# Substitutions in a minibinder against a carboxypeptidase regulatory-like domain-containing protein

The target is a carboxypeptidase regulatory-like domain-containing protein from unclassified Gammaproteobacteria, or possibly one domain of it.

Target sequence: MVRRSLLGFVMFMFAMGVAQAGKIYGTLQFNGQAVAQGTAVILKCSGQRYSALVGKHGRYTLNVRGEGPCSLTVGGYAGASARVVSYGEPTRYNFIISKNGNGYIIGRM

Starting binder sequence: RLELLRQLPSPRNRRLVEALYRRYRRAMRAGDPALPAGIAELSDEELLAAAVQQNKNEGDDPEYMAELEAVYEAEQAQ

Computed backbone of the complex, before any changes:
Amino acid sequence: MVRRSLLGFVMFMFAMGVAQAGKIYGTLQFNGQAVAQGTAVILKCSGQRYSALVGKHGRYTLNVRGEGPCSLTVGGYAGASARVVSYGEPTRYNFIISKNGNGYIIGRM
Amino acid sequence: RLELLRQLPSPRNRRLVEALYRRYRRAMRAGDPALPAGIAELSDEELLAAAVQQNKNEGDDPEYMAELEAVYEAEQAQ
């Protein structure tokens, strides 16, 4: 299997969303500080759910099958939800989380 | 489960990641406040997959590896 879905069983594979390495990655910050290592990040894309643990320096990586709109949430930051899009290729999203009343919001850097 | 750990080529890293996974599972059952935020909402498979991916991303960071070794030693003592 490779980039682009140009493989022998293409019609079936294309229907199954084999197009490939959709990667949503980047950094998460709150108040100028990296989000704590080990924090869970959840991505929901059209009924599919992905998760990752925040690494050093607020880094996260989510491997996504397929393309389309997704929502990203971060453990410990209730109310914070960011819209991202999977394009079937690595896409970088760096986020800043801010306090907003009793909850949090996410903005892009 | 075993398929996820096979993504790590090093037997050492497999053991270390498995120890971290078991520690998180135990902490989830105990309601440990030191558990990183959001982990309790993950299924066992999601947690293991995320821990494996973290090792793949961070495996060349000596601070990360030292912390992982410390977890492993603590798990062996129980």

All structures and binding effects described here are computed predictions, and none has been measured.

## 1. p.Asp61Gly

For the binder in complex with the target, p.Asp61Gly is predicted to be a strongly affinity-reducing change. Binder Asp61, in a loop, only grazes target Lys56, yet the mutant cannot be placed reliably on the target. So light a contact does not explain the loss, although glycine may loosen the loop as well as removing a negative charge. The starting sequence remains the working design.

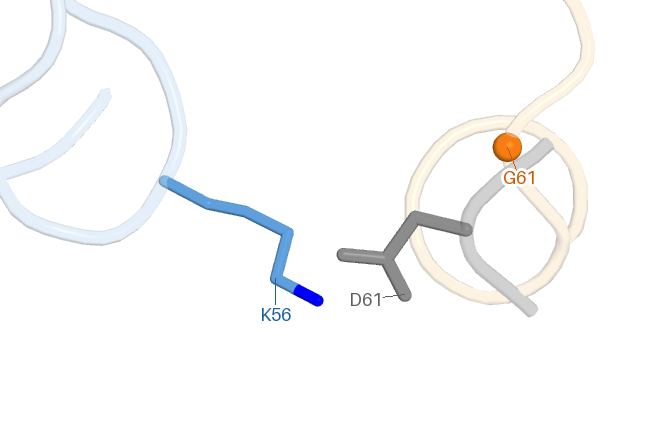
Binder p.Asp61Gly is shown beside target Lys56, with the old side chain gray, the new residue orange and the target blue. Each close-up shows one of several predicted models, with close polar atoms joined by dashes; the text counts only contacts that most of the models share.

## 2. p.Arg6Tyr/p.Glu58Trp

The p.Arg6Tyr/p.Glu58Trp form is expected to grip the target far less tightly than the working design, and is discarded. Binder Arg6 in helix 1 has no lasting target contact, while Glu58 in helix 3 brushes target Gly55 and Lys56. With both charged residues made aromatic, no dependable bound arrangement emerges, and neither substitution can be blamed alone.

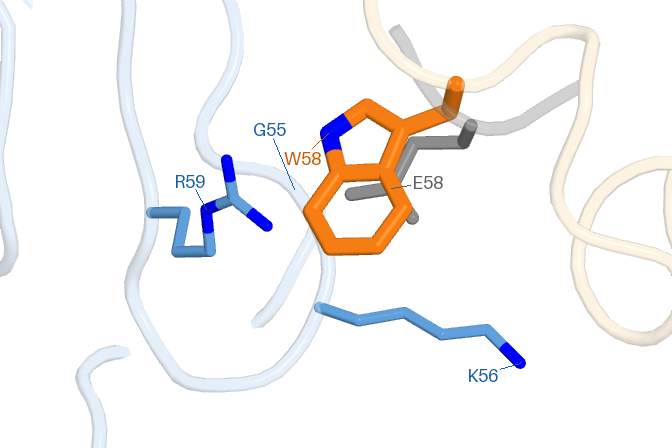
Binder p.Glu58Trp is shown with target Gly55, Lys56 and Arg59.

## 3. p.Pro36Ile/p.Glu46Met

The computed binding outlook for p.Pro36Ile/p.Glu46Met is strongly negative, and the working design stands. Binder loop residue Pro36 rests against target Gly38, and Glu46 in helix 3 forms a salt bridge with target Arg49. The mutant's placement is uncertain. Methionine cannot keep the charge pair and isoleucine lacks proline's backbone constraint, so either could contribute.

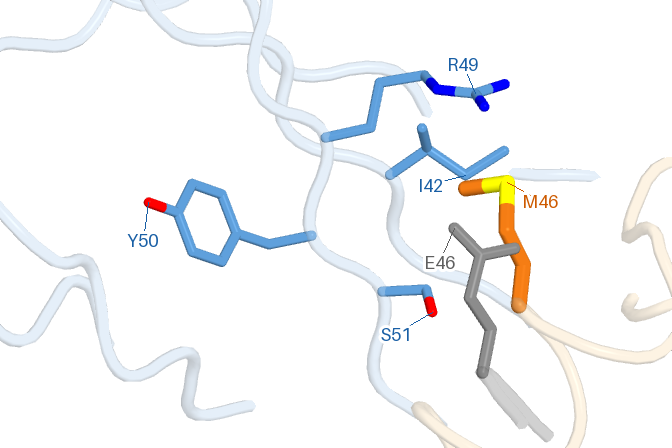
Binder p.Glu46Met is shown with target Ile42, Arg49, Tyr50 and Ser51.

## 4. p.Ile39Ala

The p.Ile39Ala substitution is modelled as affinity-reducing and is not kept. Binder loop residue Ile39 lies against target Leu53, whereas alanine only skims target Gly38. Binder Tyr24 gains contact with target Gly38 and Leu53, and binder Leu42 with target Ser51, but these apparently do not make up for the smaller hydrophobic side chain.

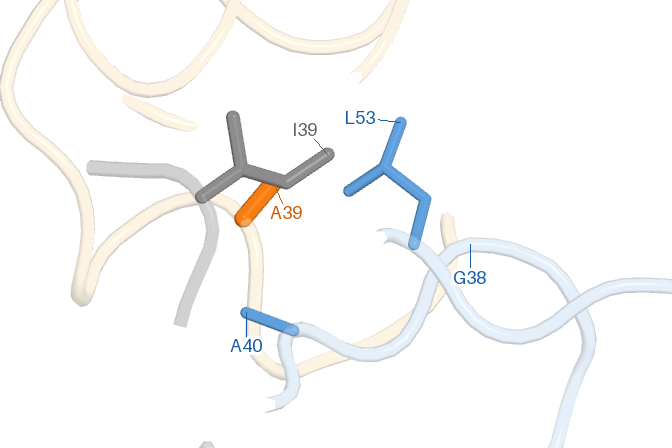
Binder p.Ile39Ala is shown with target Gly38, Ala40 and Leu53.

## 5. p.Ala50Met

The p.Ala50Met form is predicted to hold the target much less tightly, leaving the working design unchanged. Binder Ala50 in helix 3 nestles against target Ala52 and Leu53, and methionine here yields no credible complex. The helix probably approaches the target strand too closely to admit a long side chain.

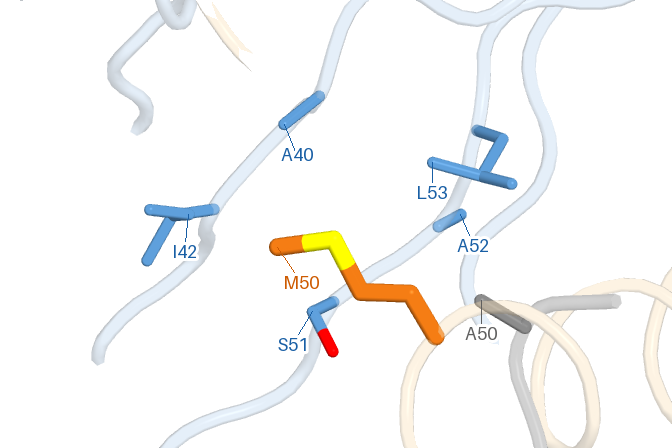
Binder p.Ala50Met is shown with target Ala40, Ile42, Ser51, Ala52 and Leu53.

## 6. p.Ile39Met

For p.Ile39Met, the predicted binding outlook is negative, and the mutant is set aside. Methionine meets target Leu53 just as isoleucine does, so the contacts do not explain the difference. Its more flexible chain may be costlier to hold in place.

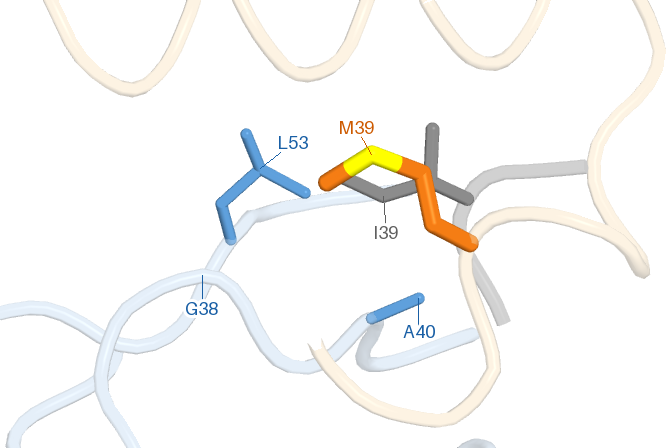
Binder p.Ile39Met is shown with target Gly38, Ala40 and Leu53.

## 7. p.Ile39Leu

In the modelled complex, p.Ile39Leu is an affinity-enhancing change, and it enters the working design. Isoleucine's close contact with target Leu53 gives way to lighter contacts spread over target Gly38, Ala40 and Leu53. Nearby, binder Glu41 settles against target Ile42. Leucine preserves the hydrophobic bulk that alanine lacks and is less flexible than methionine. Its branch also lies farther from the backbone than isoleucine's, which may let the loop seat better.

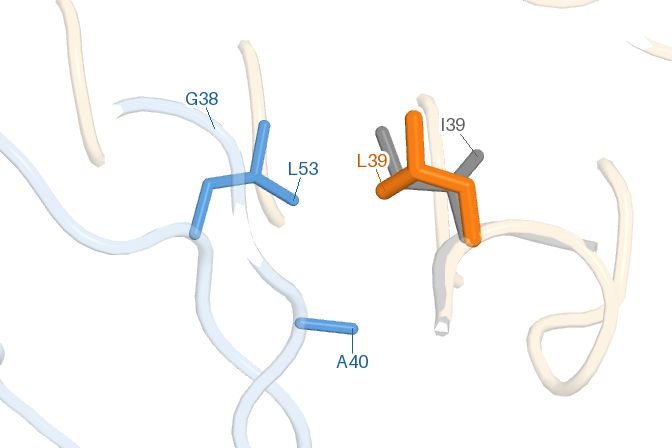
Binder p.Ile39Leu is shown with target Gly38, Ala40 and Leu53.

## 8. p.Leu42Met/p.Asn57His

The p.Leu42Met/p.Asn57His form is expected to grip about as tightly as the working design, and is not adopted. Binder loop residue Leu42 fits against target Ala40, Ile42 and Ser51, which methionine only brushes. Conversely, His57 in helix 3 sits more firmly on target Thr61 than asparagine does.

Binder Leu39, Glu46 and Gln54 gain packing against target Ala40, Arg49 and Leu53, respectively. Binder Glu41 loses its packing with target Ile42, and binder Gln54 its hydrogen bond to the backbone of target Val54. These gains and losses may cancel.

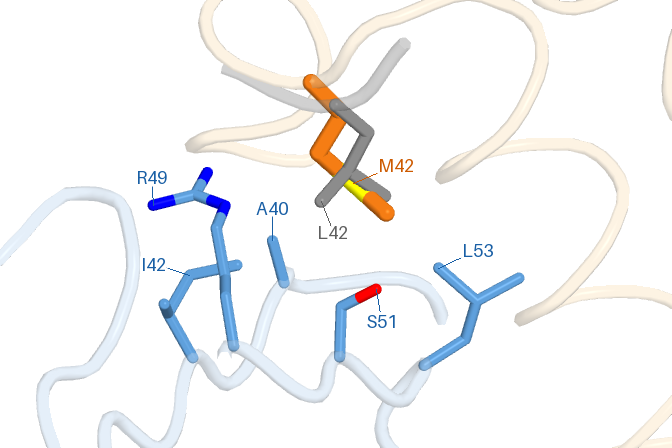
Binder p.Leu42Met is shown with target Ala40, Ile42, Arg49, Ser51 and Leu53.

## 9. p.Ala50Trp

The modelled binding outlook for p.Ala50Trp is strongly negative, so alanine stays. A bulky indole replaces the small group facing target Ala52 and Leu53, and the binder no longer takes up a well-defined position. As with methionine, crowding is the likely cause.

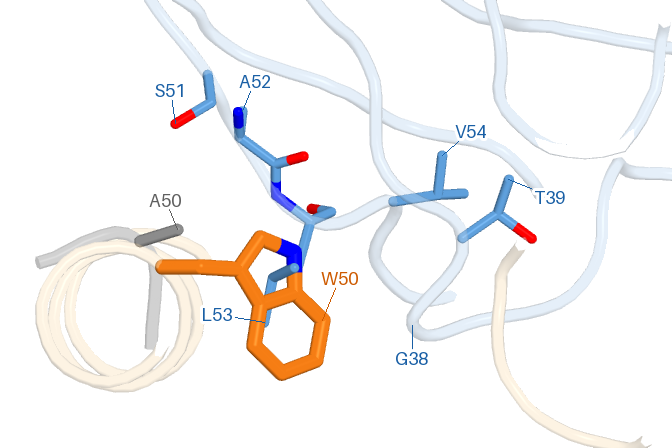
Binder p.Ala50Trp is laid onto the earlier design's pose, with target Gly38, Thr39 and Ser51 through Val54.

## 10. p.Ala37Leu

The p.Ala37Leu substitution is computed to reduce affinity and is dropped. This binder loop position keeps its backbone-to-backbone hydrogen bond with target Ala40, but its packing shifts from target Gly75 to Gly76 and Tyr77. Binder Glu46 also gains packing against target Arg49. The contacts offer no clear reason for the decline.

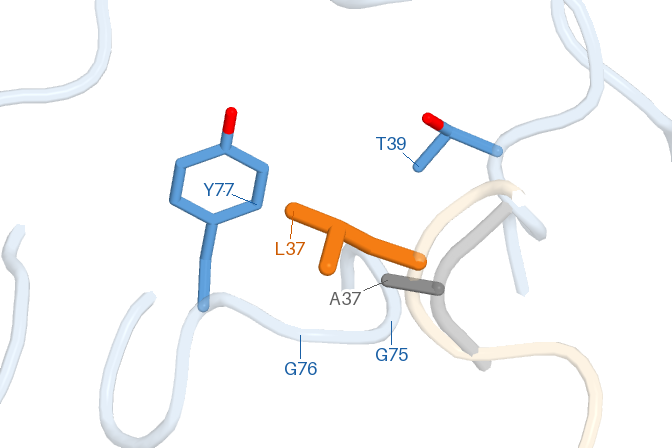
Binder p.Ala37Leu is shown with target Thr39, Gly75, Gly76 and Tyr77.

## 11. p.Ala50Ile

The p.Ala50Ile form is predicted to grip far less tightly and is rejected. Whereas alanine fits against target Ala52 and Leu53, isoleucine gives no trustworthy bound structure. Flexible, aromatic and branched replacements all fare alike, suggesting that small size matters more here than added hydrophobic surface.

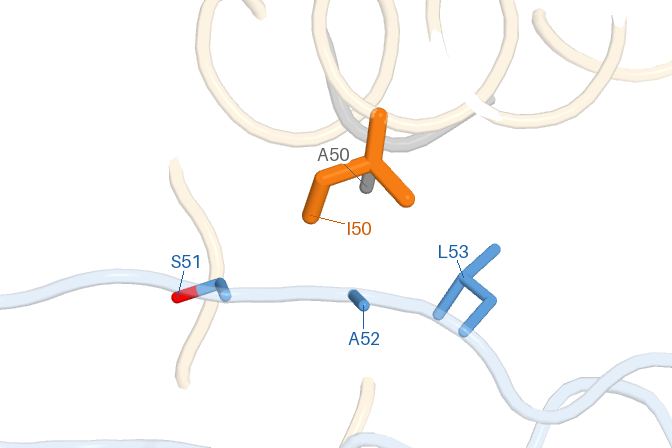
Binder p.Ala50Ile is shown with target Ser51, Ala52 and Leu53.

## 12. p.Asn57Tyr

For p.Asn57Tyr, the computed binding outlook is positive, and it joins p.Ile39Leu in the working design. Binder Asn57 scarcely reaches target Thr61, while tyrosine lies against it and hydrogen-bonds to target Asn63. Binder Asp61 also gains a salt bridge with target Lys56. An aromatic ring plausibly covers this strand surface better than a short amide, although the share due to each new contact is unresolved.

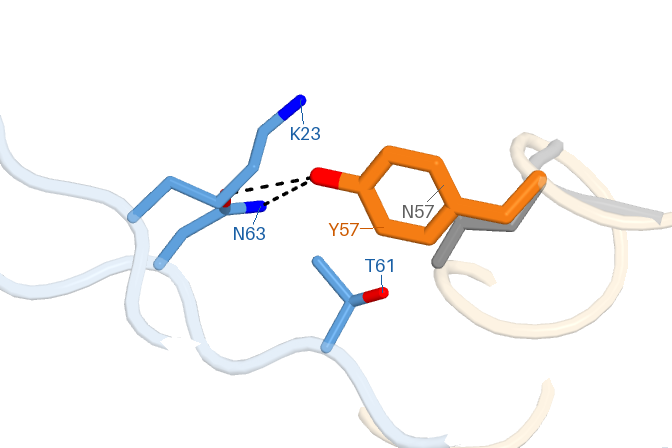
Binder p.Asn57Tyr is shown with target Lys23, Thr61 and Asn63.

## 13. p.Glu73Arg

The p.Glu73Arg substitution is predicted to be roughly affinity-neutral and is not retained. Neither residue at this position in binder helix 4 engages the target consistently, which probably explains why reversing the charge matters little.

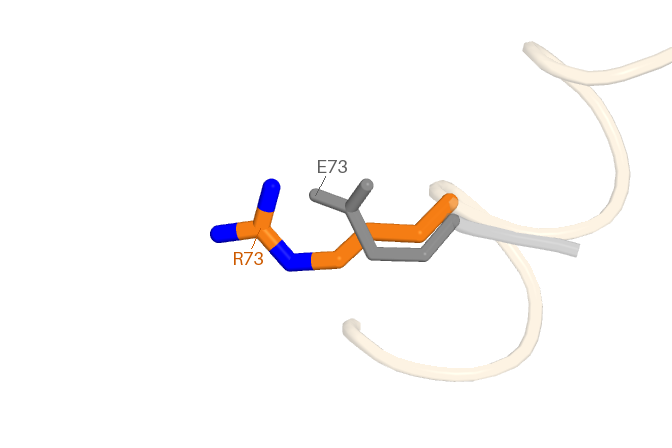
Binder p.Glu73Arg is shown with no target residue near enough to draw.

## 14. p.Glu58Leu/p.Glu67Asp

The p.Glu58Leu/p.Glu67Asp form is expected to hold the target less tightly, and the working design stands. Binder Glu58 rests on target Gly55, but leucine makes no persistent contact. In binder helix 4, shortening Glu67 to aspartate exchanges a hydrogen bond with target Gln37 for a salt bridge with target Lys56. Binder Asp61 meanwhile loses both its packing and its salt bridge with that lysine. The new charge pair may simply displace the old one, but the substitutions' effects cannot be separated.

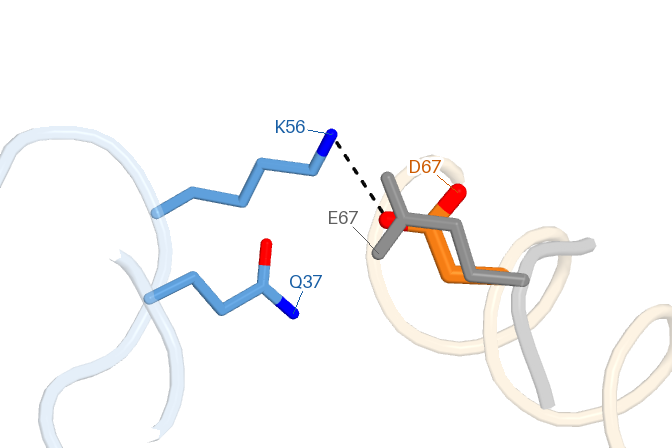
Binder p.Glu67Asp is shown with target Gln37 and Lys56.

## 15. p.Ala27Gly/p.Glu67Gln

The predicted binding outlook for p.Ala27Gly/p.Glu67Gln is positive, and both substitutions pass into the working design. Binder position 27, in helix 2, has no stable target contact before or after. Binder Gln67 keeps the hydrogen bond to target Gln37 while shedding a negative charge. Packing is lost between binder Ala37 and target Gly75, and between binder Glu58 and target Gly55. These contacts do not account for the gain, and neither substitution can be credited alone.

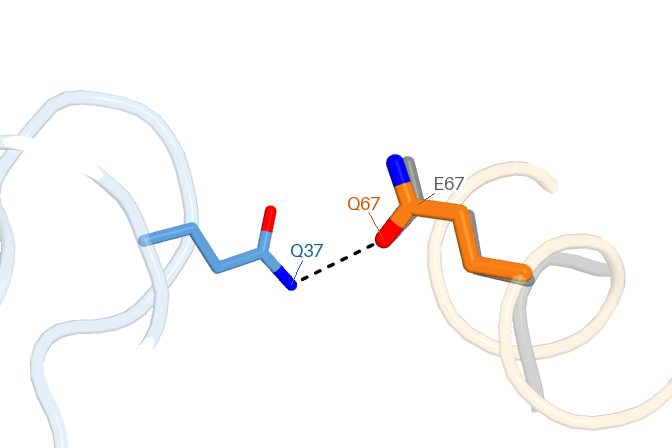
Binder p.Glu67Gln is shown with target Gln37.

## 16. p.Ala40Gly

In the computed complex, p.Ala40Gly is an essentially affinity-neutral change, and it is not carried forward. This binder loop position makes no sustained contact with the target as either residue, so its methyl group appears dispensable.

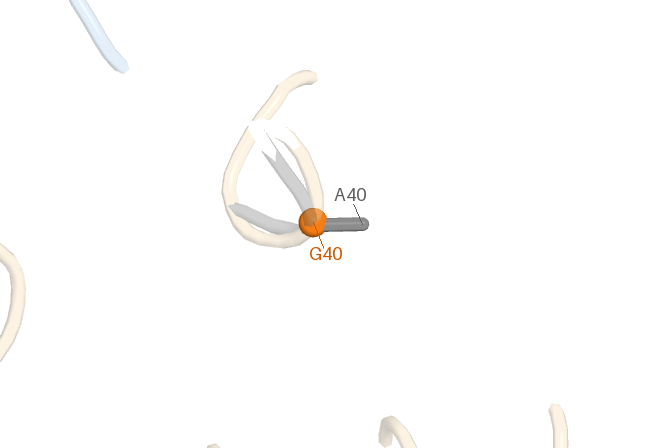
Binder p.Ala40Gly is shown with no target residue close enough to include.

## 17. p.Gln53Phe/p.Glu58Phe

The p.Gln53Phe/p.Glu58Phe form is modelled as gripping less tightly and is discarded. In binder helix 3, Phe53 trades glutamine's hydrogen bond to target Asn63 for packing against target Thr61 and Asn63. Binder Phe58 leans on target Gly55 and Arg59, where glutamate only grazes target Gly55 and Lys56. Binder Gln54 gains packing with target Leu53, but binder Glu63 loses its salt bridge to target Lys56. The added nonpolar contact may not repay the lost polar interactions, though neither substitution is tested alone.

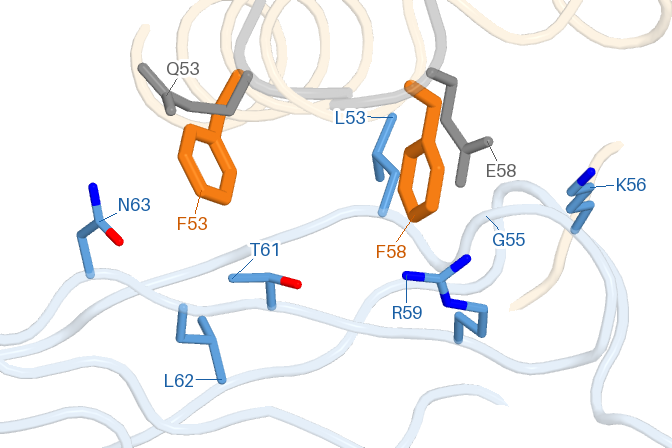
Binder p.Gln53Phe/p.Glu58Phe is shown with target residues including Gly55, Lys56, Arg59, Thr61 and Asn63.

## 18. p.Tyr57His

For p.Tyr57His, the expected binding outlook is about neutral, and the working design keeps tyrosine. Histidine preserves the contact with target Thr61 but lacks the hydrogen bond to target Asn63. This suggests that a ring against the threonine matters more than that bond.

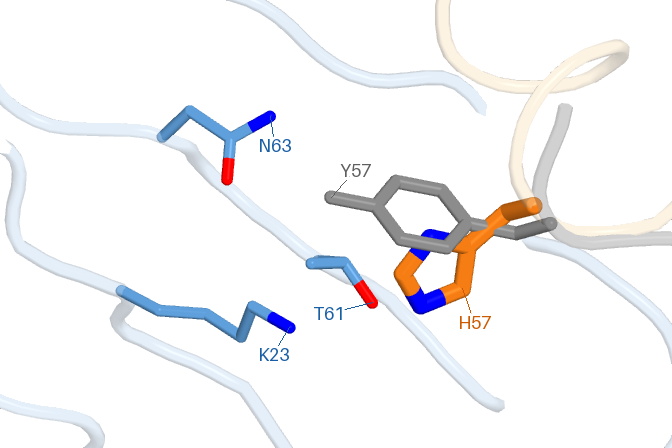
Binder p.Tyr57His is shown with target Lys23, Thr61 and Asn63.

## Final design and target preferences

The best design overall carries p.Ala27Gly/p.Ile39Leu/p.Asn57Tyr/p.Glu67Gln. It is predicted to bind far better than the starting design, and its interface is modelled with confidence.

Final binder sequence: RLELLRQLPSPRNRRLVEALYRRYRRGMRAGDPALPAGLAELSDEELLAAAVQQNKYEGDDPEYMAQLEAVYEAEQAQ

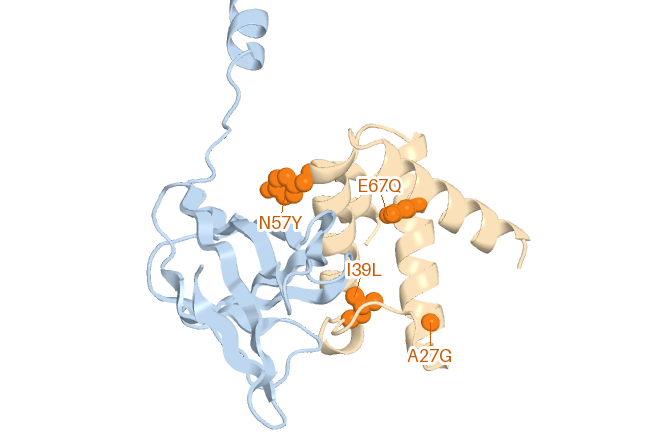
The final complex is shown with the target pale blue, the binder pale orange and side chains differing from the start as orange spheres.

The predictions favor a binder that lays a loop and helix 3 closely against the target's strands. The clearest requirement is a small side chain at binder position 50, where alanine faces target Ala52 and Leu53. In the binder loop, leucine is preferred at position 39, and alanine over leucine at position 37, whose backbone bonds to target Ala40. Binder Pro36 covers target Gly38, and binder Leu42 covers target Ala40, Ile42 and Ser51. At binder position 57, a tyrosine or histidine ring suits target Thr61.

Polar contacts complete the favored interface, though their individual contributions are mostly untested. Acidic binder residues meet basic target residues: Glu46 pairs with Arg49, and Asp61 and Glu63 with Lys56. Binder Gln53, Gln54 and Gln67 hydrogen-bond to the target's Asn63, Val54 backbone and Gln37, respectively.

The predictions disfavor enlarging binder Ala50, putting glycine at position 61, and using alanine or methionine at position 39. They also weigh against hydrophobic replacements for binder Pro36, Glu46, Gln53 and Glu58, although that evidence comes only from double mutants.